# Mutating a nanobody against a calponin-homology domain

A phenylalanine projects from a helix of the target, and side chains from a nanobody's loops and framework gather around it. The target is a calponin-homology (CH) domain-containing protein from Pancrustacea.

Target sequence: MCEESWRDCCAWLTRIGLITQEHRANSPTATVKDLAYNLRDGVQICRLLNLIQPNSLDLKDISQKPQMAQFLCLRNIRTFLQVCKNVFELKDTDLFQPSMLFDLSDFGKVLCTLSKLSSCPKAQRSNIP

Starting nanobody: EVQLVESGGGLVQAGDSLRLSCTASGRSISGSEVAWFRQAPGKEREFVSVIDLRKGNTDYADSVRGRFSISADSAKNTVYLQMNSLKPEDTAVYYCAVFDPSIDDPFLDEDEIFHWGQGTQVTVSS

This is the structural model for those sequences.
Amino acid sequence: MCEESWRDCCAWLTRIGLITQEHRANSPTATVKDLAYNLRDGVQICRLLNLIQPNSLDLKDISQKPQMAQFLCLRNIRTFLQVCKNVFELKDTDLFQPSMLFDLSDFGKVLCTLSKLSSCPKAQRSNIP
Amino acid sequence: EVQLVESGGGLVQAGDSLRLSCTASGRSISGSEVAWFRQAPGKEREFVSVIDLRKGNTDYADSVRGRFSISADSAKNTVYLQMNSLKPEDTAVYYCAVFDPSIDDPFLDEDEIFHWGQGTQVTVSS
């Protein structure tokens, strides 16, 4: 389980440039919800893949302004998971189910996927600690 | 299983209006999100509009914002797309779709997680 890693996850996302140091999730008073709500619409996790390795996906293939429309957000999340498997070679057991993020039904599993992504060979070559 | 039937398509002139209907059967859509997509010849299917029937929220693609309006009549299990100020670029087959949130497998084909209608042709002549 990767429970303690949500602050480690925020640190990684900050180092790679997805969020800033001033992001709400980096506040000393933040809770895991501050990170989770940032990721729920699937846009930021899709952008993350291109920060790790450019052109891992075409952002025109996702809904960049889904405004929490459920199926648009879930399509974004599904795209993220598909690229994690097909480009970053994560195993099915490393991946979360879309509802775990969108409904926040198991954000711990989401953090596990992000942790595995941060340690995969392509992320290590991009020099992201 | 939900079945969706689009209607109201046709041939119109630029500047005209047209109203599409999407009627669902097999289950109520009152707790669902229903979307319109369109596909022009030789192009990929693109998002047009969505309504969340539980919350009433709507959204639109930038290309149709201000010209198209999505609405619903839950008692008739029907969603509408009012299309005003039509342009030749709006020519496409228009599909309605409903998302099944109970399908959580990220690797199924999109046709297996969205329930799609058969489509209705809209042709806008200049």

That phenylalanine is the target's Phe71, surrounded at the start by the binder's Glu33, Ala35, Phe37, Val50, Phe99 and Phe114. Nearby, the backbone of the binder's CDR3 loop hydrogen-bonds to target Arg78. Numbering is sequential along each chain and follows no antibody scheme.

Every structure here, and every gain, loss or neutral effect, is a computational estimate rather than a measurement. Each trial mutates the baseline, meaning the best nanobody so far, and is compared with it.

## Trial 1: p.Val50Ala

The CDR2 mutation p.Val50Ala is predicted to be tolerated, with no real gain, so the baseline stays. Valine rests against target Phe71, whereas alanine makes no lasting contact. The binder's Glu33 rearranges its hydrogen bonding to target Gln70, and its Asp52 gains a bond to the same residue, which may offset the loss.

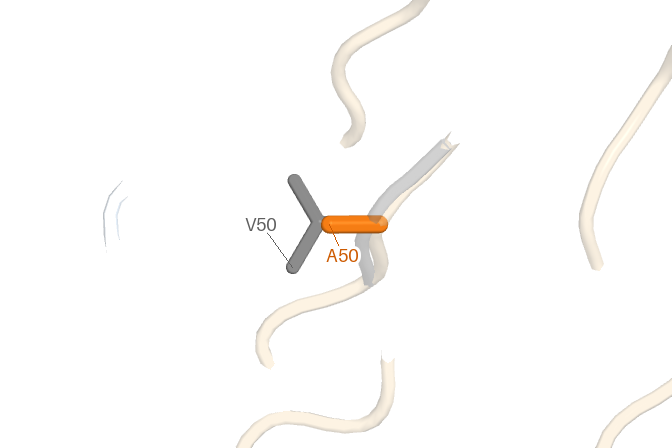
The p.Val50Ala site, with the old binder laid onto the new pose, shows the old side chain in gray and the new in orange, while target residues, blue in other close-ups, are too distant to draw. Throughout, dashed lines are the polar contacts of just the one model drawn; a bond that most other predictions lack is treated as absent in the text.

## Trial 2: p.Pro106Met

In CDR3, p.Pro106Met is strongly disfavored by the calculation and is dropped. Proline nestles against target Leu81 and Pro98 while its backbone hydrogen-bonds to Arg78 and Gln82. The methionine variant cannot be placed reliably on the target, suggesting that the rigid proline ring helps shape the loop.

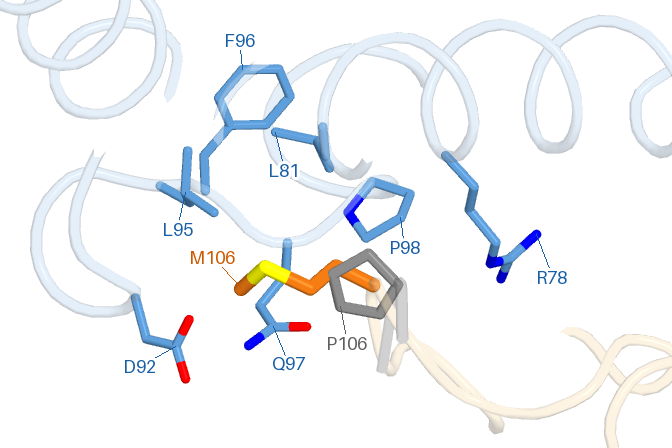
The p.Pro106Met site is shown with target residues including Arg78, Leu81 and Pro98.

## Trial 3: p.Val50Ile, p.Asp105Trp and p.Leu108Gln

Combining p.Val50Ile in CDR2 with p.Asp105Trp and p.Leu108Gln in CDR3 is predicted to impair binding severely, and none is kept. In the baseline, Val50 touches target Phe71, and the backbones of Asp105 and Leu108 bond to target Arg78. The variant has no trustworthy binding geometry. A bulky tryptophan might distort the loop, but the blame cannot be assigned to one mutation.

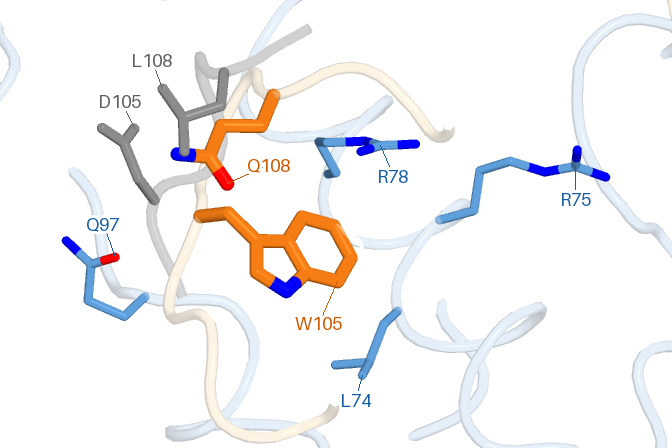
The mutations p.Asp105Trp and p.Leu108Gln appear with target Leu74, Arg75, Arg78 and Gln97.

## Trial 4: p.Leu108Tyr

With p.Leu108Tyr in CDR3, the modelled interface deteriorates, and leucine stays. Both residues hydrogen-bond to target Arg78 through the backbone, so the contacts do not explain the difference. The large ring may suit this stretch of loop poorly.

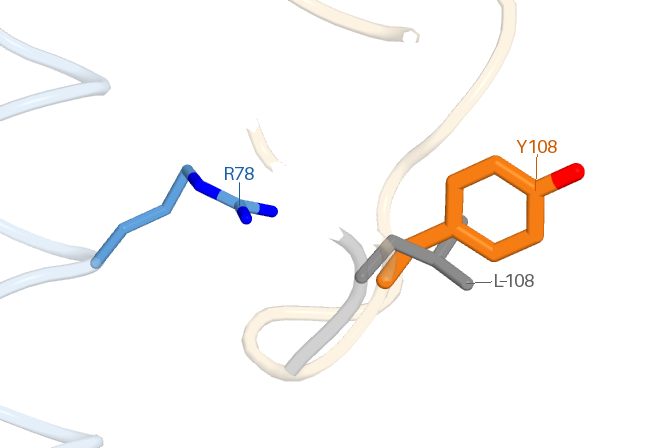
The p.Leu108Tyr site is drawn beside target Arg78.

## Trial 5: p.Phe99Tyr

Adding a hydroxyl in CDR3 through p.Phe99Tyr is computed to be neutral, leaving the baseline unchanged. The ring still lies against target Phe71 and Leu74 but loses Gln70, and the binder's Glu33 loses its bond to the Gln70 backbone. The aromatic contact that both residues provide seems to be what matters.

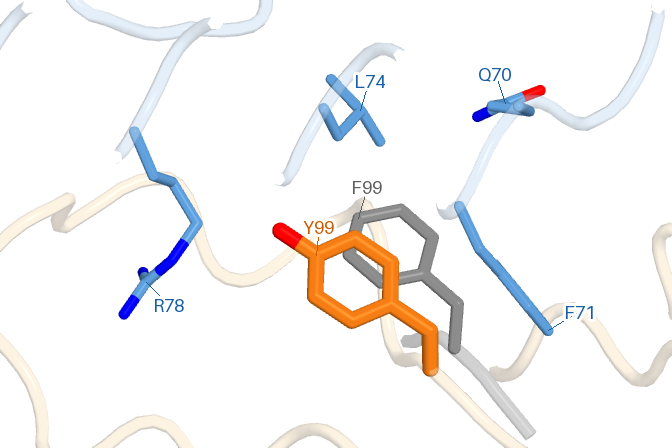
The p.Phe99Tyr site appears with target Gln70, Phe71, Leu74 and Arg78.

## Trial 6: p.Asn57Ile

The calculation favors p.Asn57Ile in CDR2, and it enters the baseline. Asparagine has no stable partner on the target, while isoleucine reaches Gln67 and Ala69 in a target loop. A branched, nonpolar side chain plausibly suits the alanine methyl and the glutamine's carbon chain.

Other binder residues also gain contacts: Phe47 meets target Phe71, Val50 meets target Leu72, and Lys55 hydrogen-bonds to the backbone of target Met68.

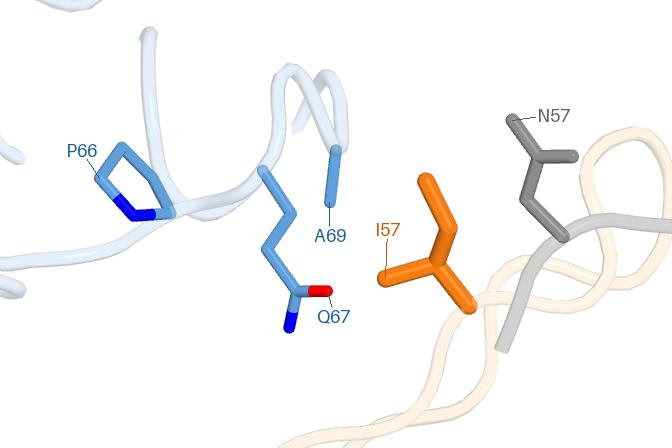
The p.Asn57Ile site is shown with target Pro66, Gln67 and Ala69.

## Trial 7: p.Ile113Phe

Predicted binding hardly changes with p.Ile113Phe in CDR3, so isoleucine remains. Either side chain leans on target Arg78. The binder's Glu110 gains a salt bridge to that arginine and a contact with target Phe71, but the backbones of binder Asp105 and Leu108 release Arg78. These changes may roughly cancel.

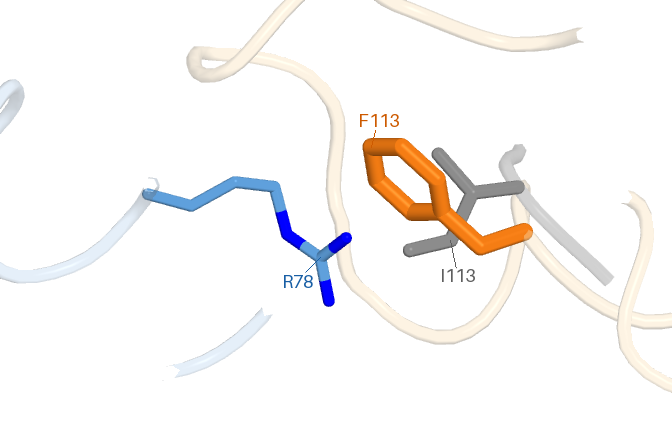
The p.Ile113Phe site appears next to target Arg78.

## Trial 8: p.Leu108Thr

With p.Leu108Thr in CDR3, the modelled interface improves, and the mutation is carried forward. The backbone bond to target Arg78 persists and nothing new forms, so the contacts leave the gain unexplained. Since tyrosine fares worse than leucine and threonine better, a small side chain branched near the backbone may support the loop's shape.

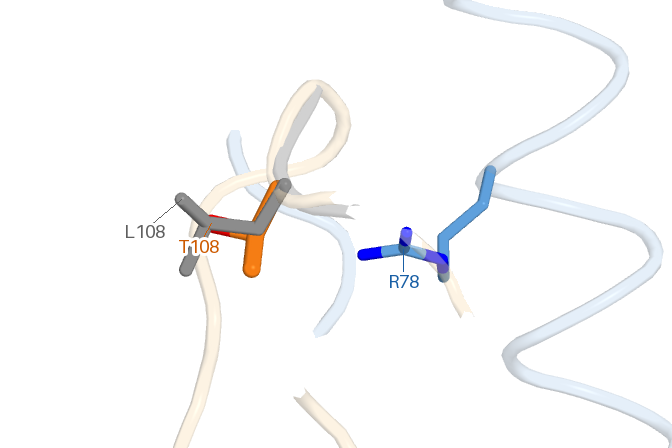
The p.Leu108Thr site is drawn with target Arg78.

## Trial 9: p.Asp104Glu

Lengthening a CDR3 side chain with p.Asp104Glu is computed to be unfavorable, and the baseline keeps aspartate. Aspartate sits against target Ser99 and hydrogen-bonds to both its side chain and its backbone. Glutamate only grazes target Gln97, Pro98 and Ser99. The charge is the same, so the extra methylene probably carries the carboxylate out of bonding position.

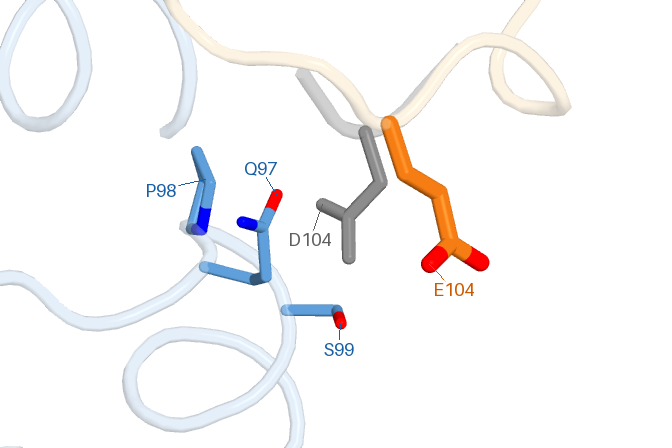
The p.Asp104Glu site appears with target Gln97, Pro98 and Ser99.

## Trial 10: p.Asp59Val

In CDR2, p.Asp59Val makes little computed difference and is not adopted. Valine retains aspartate's contact with target Leu72 and adds Gln67, while the binder's Glu110 settles against target Arg75. Extra contacts do not necessarily bring stronger predicted binding.

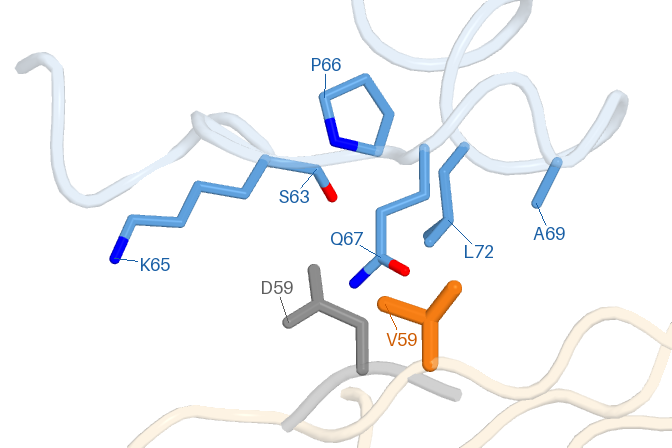
The p.Asp59Val site is shown with target residues including Gln67, Ala69 and Leu72.

## Trial 11: p.Ile113Leu

The CDR3 mutation p.Ile113Leu is predicted to be advantageous and joins the baseline. Like isoleucine, leucine lies against target Arg78. The binder's Glu110 gains contact with target Phe71, while its Pro106 loses a packing contact with Arg78. The two isomers differ only in branching, so leucine's shape may fit better beside the arginine.

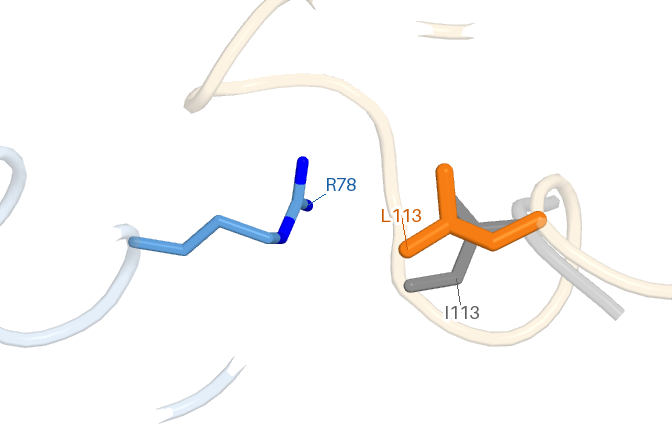
The p.Ile113Leu site is drawn beside target Arg78.

## Trial 12: p.Phe107Lys

The modelled interface deteriorates sharply with p.Phe107Lys in CDR3, which is discarded. Phenylalanine covers a patch formed by target Leu81, Gln82, Lys85 and Leu95. Lysine merely brushes target Lys85 and Asp92, and the binder's Pro106 loses its backbone bond to Gln82. The likely costs are uncovering the leucines and bringing a positive charge near another lysine.

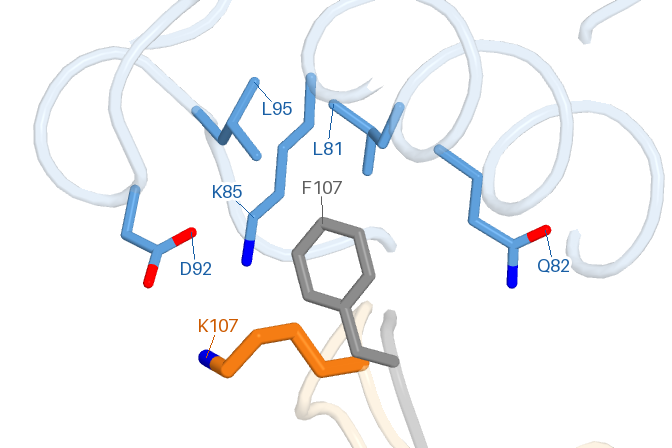
The p.Phe107Lys site appears with target Leu81, Gln82, Lys85, Asp92 and Leu95.

## Trial 13: p.Glu33Tyr, p.Asp59Glu and p.Phe114Asp

Together, p.Glu33Tyr in CDR1, p.Asp59Glu in CDR2 and p.Phe114Asp in CDR3 are predicted to be highly damaging, and the baseline stands. Beforehand, Glu33 hydrogen-bonds to the backbone of target Gln70 and Phe71, Asp59 touches target Leu72, and Phe114 meets target Phe71. No dependable arrangement emerges for the variant. Disturbing both polar and aromatic partners of Phe71 is a plausible cause, though the individual effects cannot be separated.

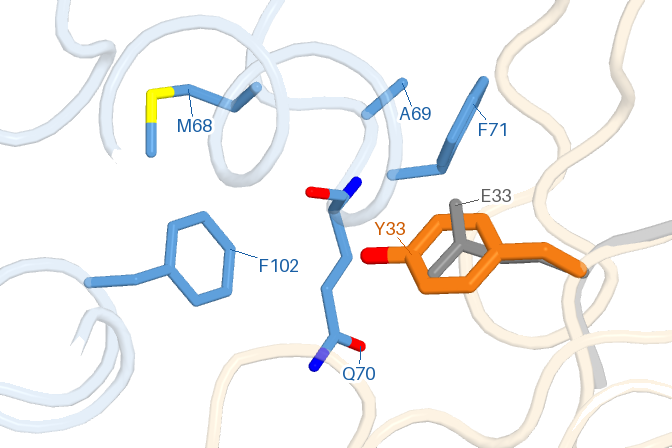
The p.Glu33Tyr site, with the variant laid onto the earlier design's pose, is shown with target Met68, Ala69, Gln70, Phe71 and Phe102.

## Trial 14: p.Val50Asp, p.Arg54Glu and p.Asp59Pro

The CDR2 combination of p.Val50Asp, p.Arg54Glu and p.Asp59Pro is computed to be favorable, and all three enter the baseline. Pro59 keeps the contact with target Leu72 and adds Ala69. Position 50 gives up target Leu72 and only skims Phe71, while position 54 has no persistent contact before or after.

Elsewhere, the binder's Glu33 switches its Gln70 bond from the target backbone to the side chain, its Pro106 again rests on target Arg78, and its Lys55 lets go of target Met68. Proline's nonpolar ring may help, but the gain belongs to the set.

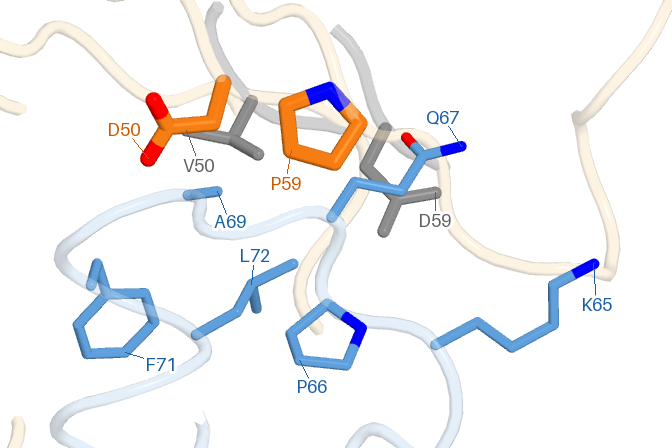
The mutations p.Asp59Pro and p.Val50Asp appear with target residues including Ala69, Phe71 and Leu72.

## Trial 15: p.Phe114Tyr

In CDR3, p.Phe114Tyr is predicted to impair binding greatly, so phenylalanine stays. Either ring contacts target Phe71. However, the binder's Glu33 loses its packing and backbone bond with Phe71 and shifts to the backbone of target Gln70. The added hydroxyl may unsettle the cluster around Phe71, even though the same substitution is tolerated at binder position 99.

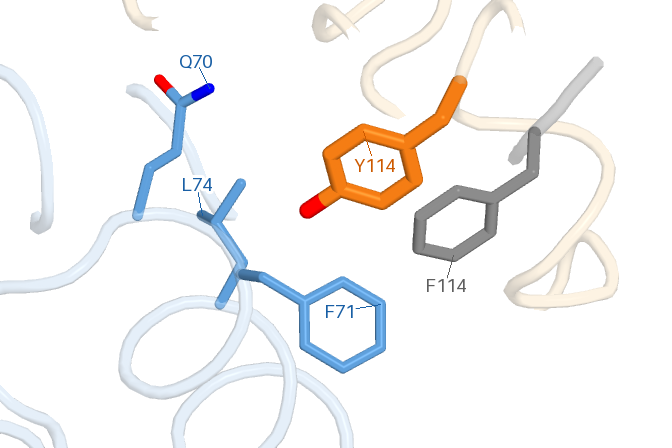
The p.Phe114Tyr site is drawn with target Gln70, Phe71 and Leu74.

## Trial 16: p.Leu113Phe

The calculation strongly disfavors p.Leu113Phe in CDR3, and leucine is retained. Contact with target Arg78 survives, but the binder's Glu33 and Phe47 stop packing against target Phe71, and its Ile57 loses target Ala69. New contacts with target Gln70, Leu72 and Ala69 apparently do not compensate.

Phenylalanine here is neutral in trial 7, against isoleucine. It now faces the better-performing leucine in a binder altered elsewhere, which may accommodate the ring less easily.

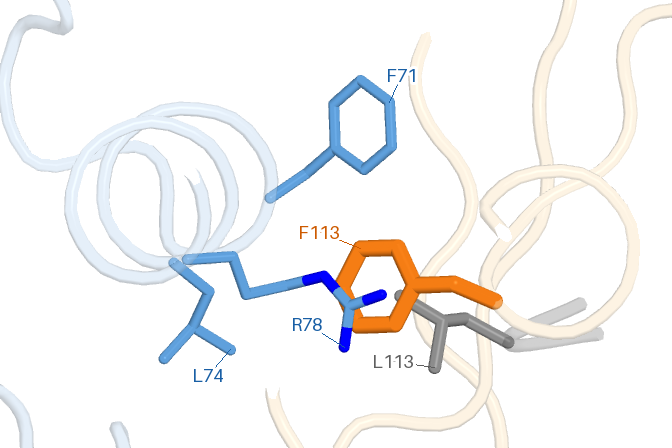
The p.Leu113Phe site appears with target Phe71, Leu74 and Arg78.

## The resulting nanobody

The best design overall comes from trial 14 and carries p.Val50Asp, p.Arg54Glu, p.Asn57Ile, p.Asp59Pro, p.Leu108Thr and p.Ile113Leu. The calculation favors it by a wide margin over the start, and its interface is modelled with confidence.

Final sequence: EVQLVESGGGLVQAGDSLRLSCTASGRSISGSEVAWFRQAPGKEREFVSDIDLEKGITPYADSVRGRFSISADSAKNTVYLQMNSLKPEDTAVYYCAVFDPSIDDPFTDEDELFHWGQGTQVTVSS

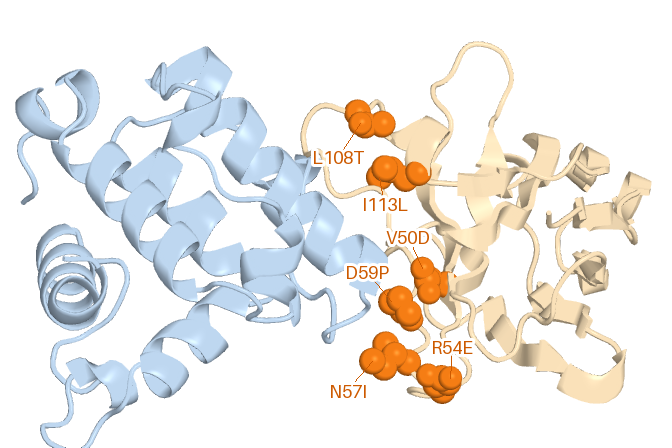
The whole final complex shows the target in pale blue and the binder in pale orange, with side chains that differ from the start as orange spheres.

## What this target wants from a binder

The predictions favor an aromatic enclosure for target Phe71, built from the binder's Phe37, Phe47, Phe99 and Phe114, with Glu33 supplying hydrogen bonds. Beside it, they favor a nonpolar Ile57 against target Ala69. Binder Pro59 covers the same area, though it is supported only in combination with Asp50 and Glu54.

In CDR3, the favored designs offer target Arg78 backbone hydrogen bonds from positions 105 and 108, with compact threonine preferred at 108 and leucine alongside at 113. They keep the rigid Pro106, Phe107 over target Leu81 and Leu95, the short Asp104 at target Ser99, and Glu110 paired with target Arg75.

The calculations argue against methionine at binder position 106, lysine at 107, a longer acid at 104, tyrosine at 108 or 114, and phenylalanine in place of Leu113. In this loop, even one added methylene or hydroxyl can weaken predicted binding.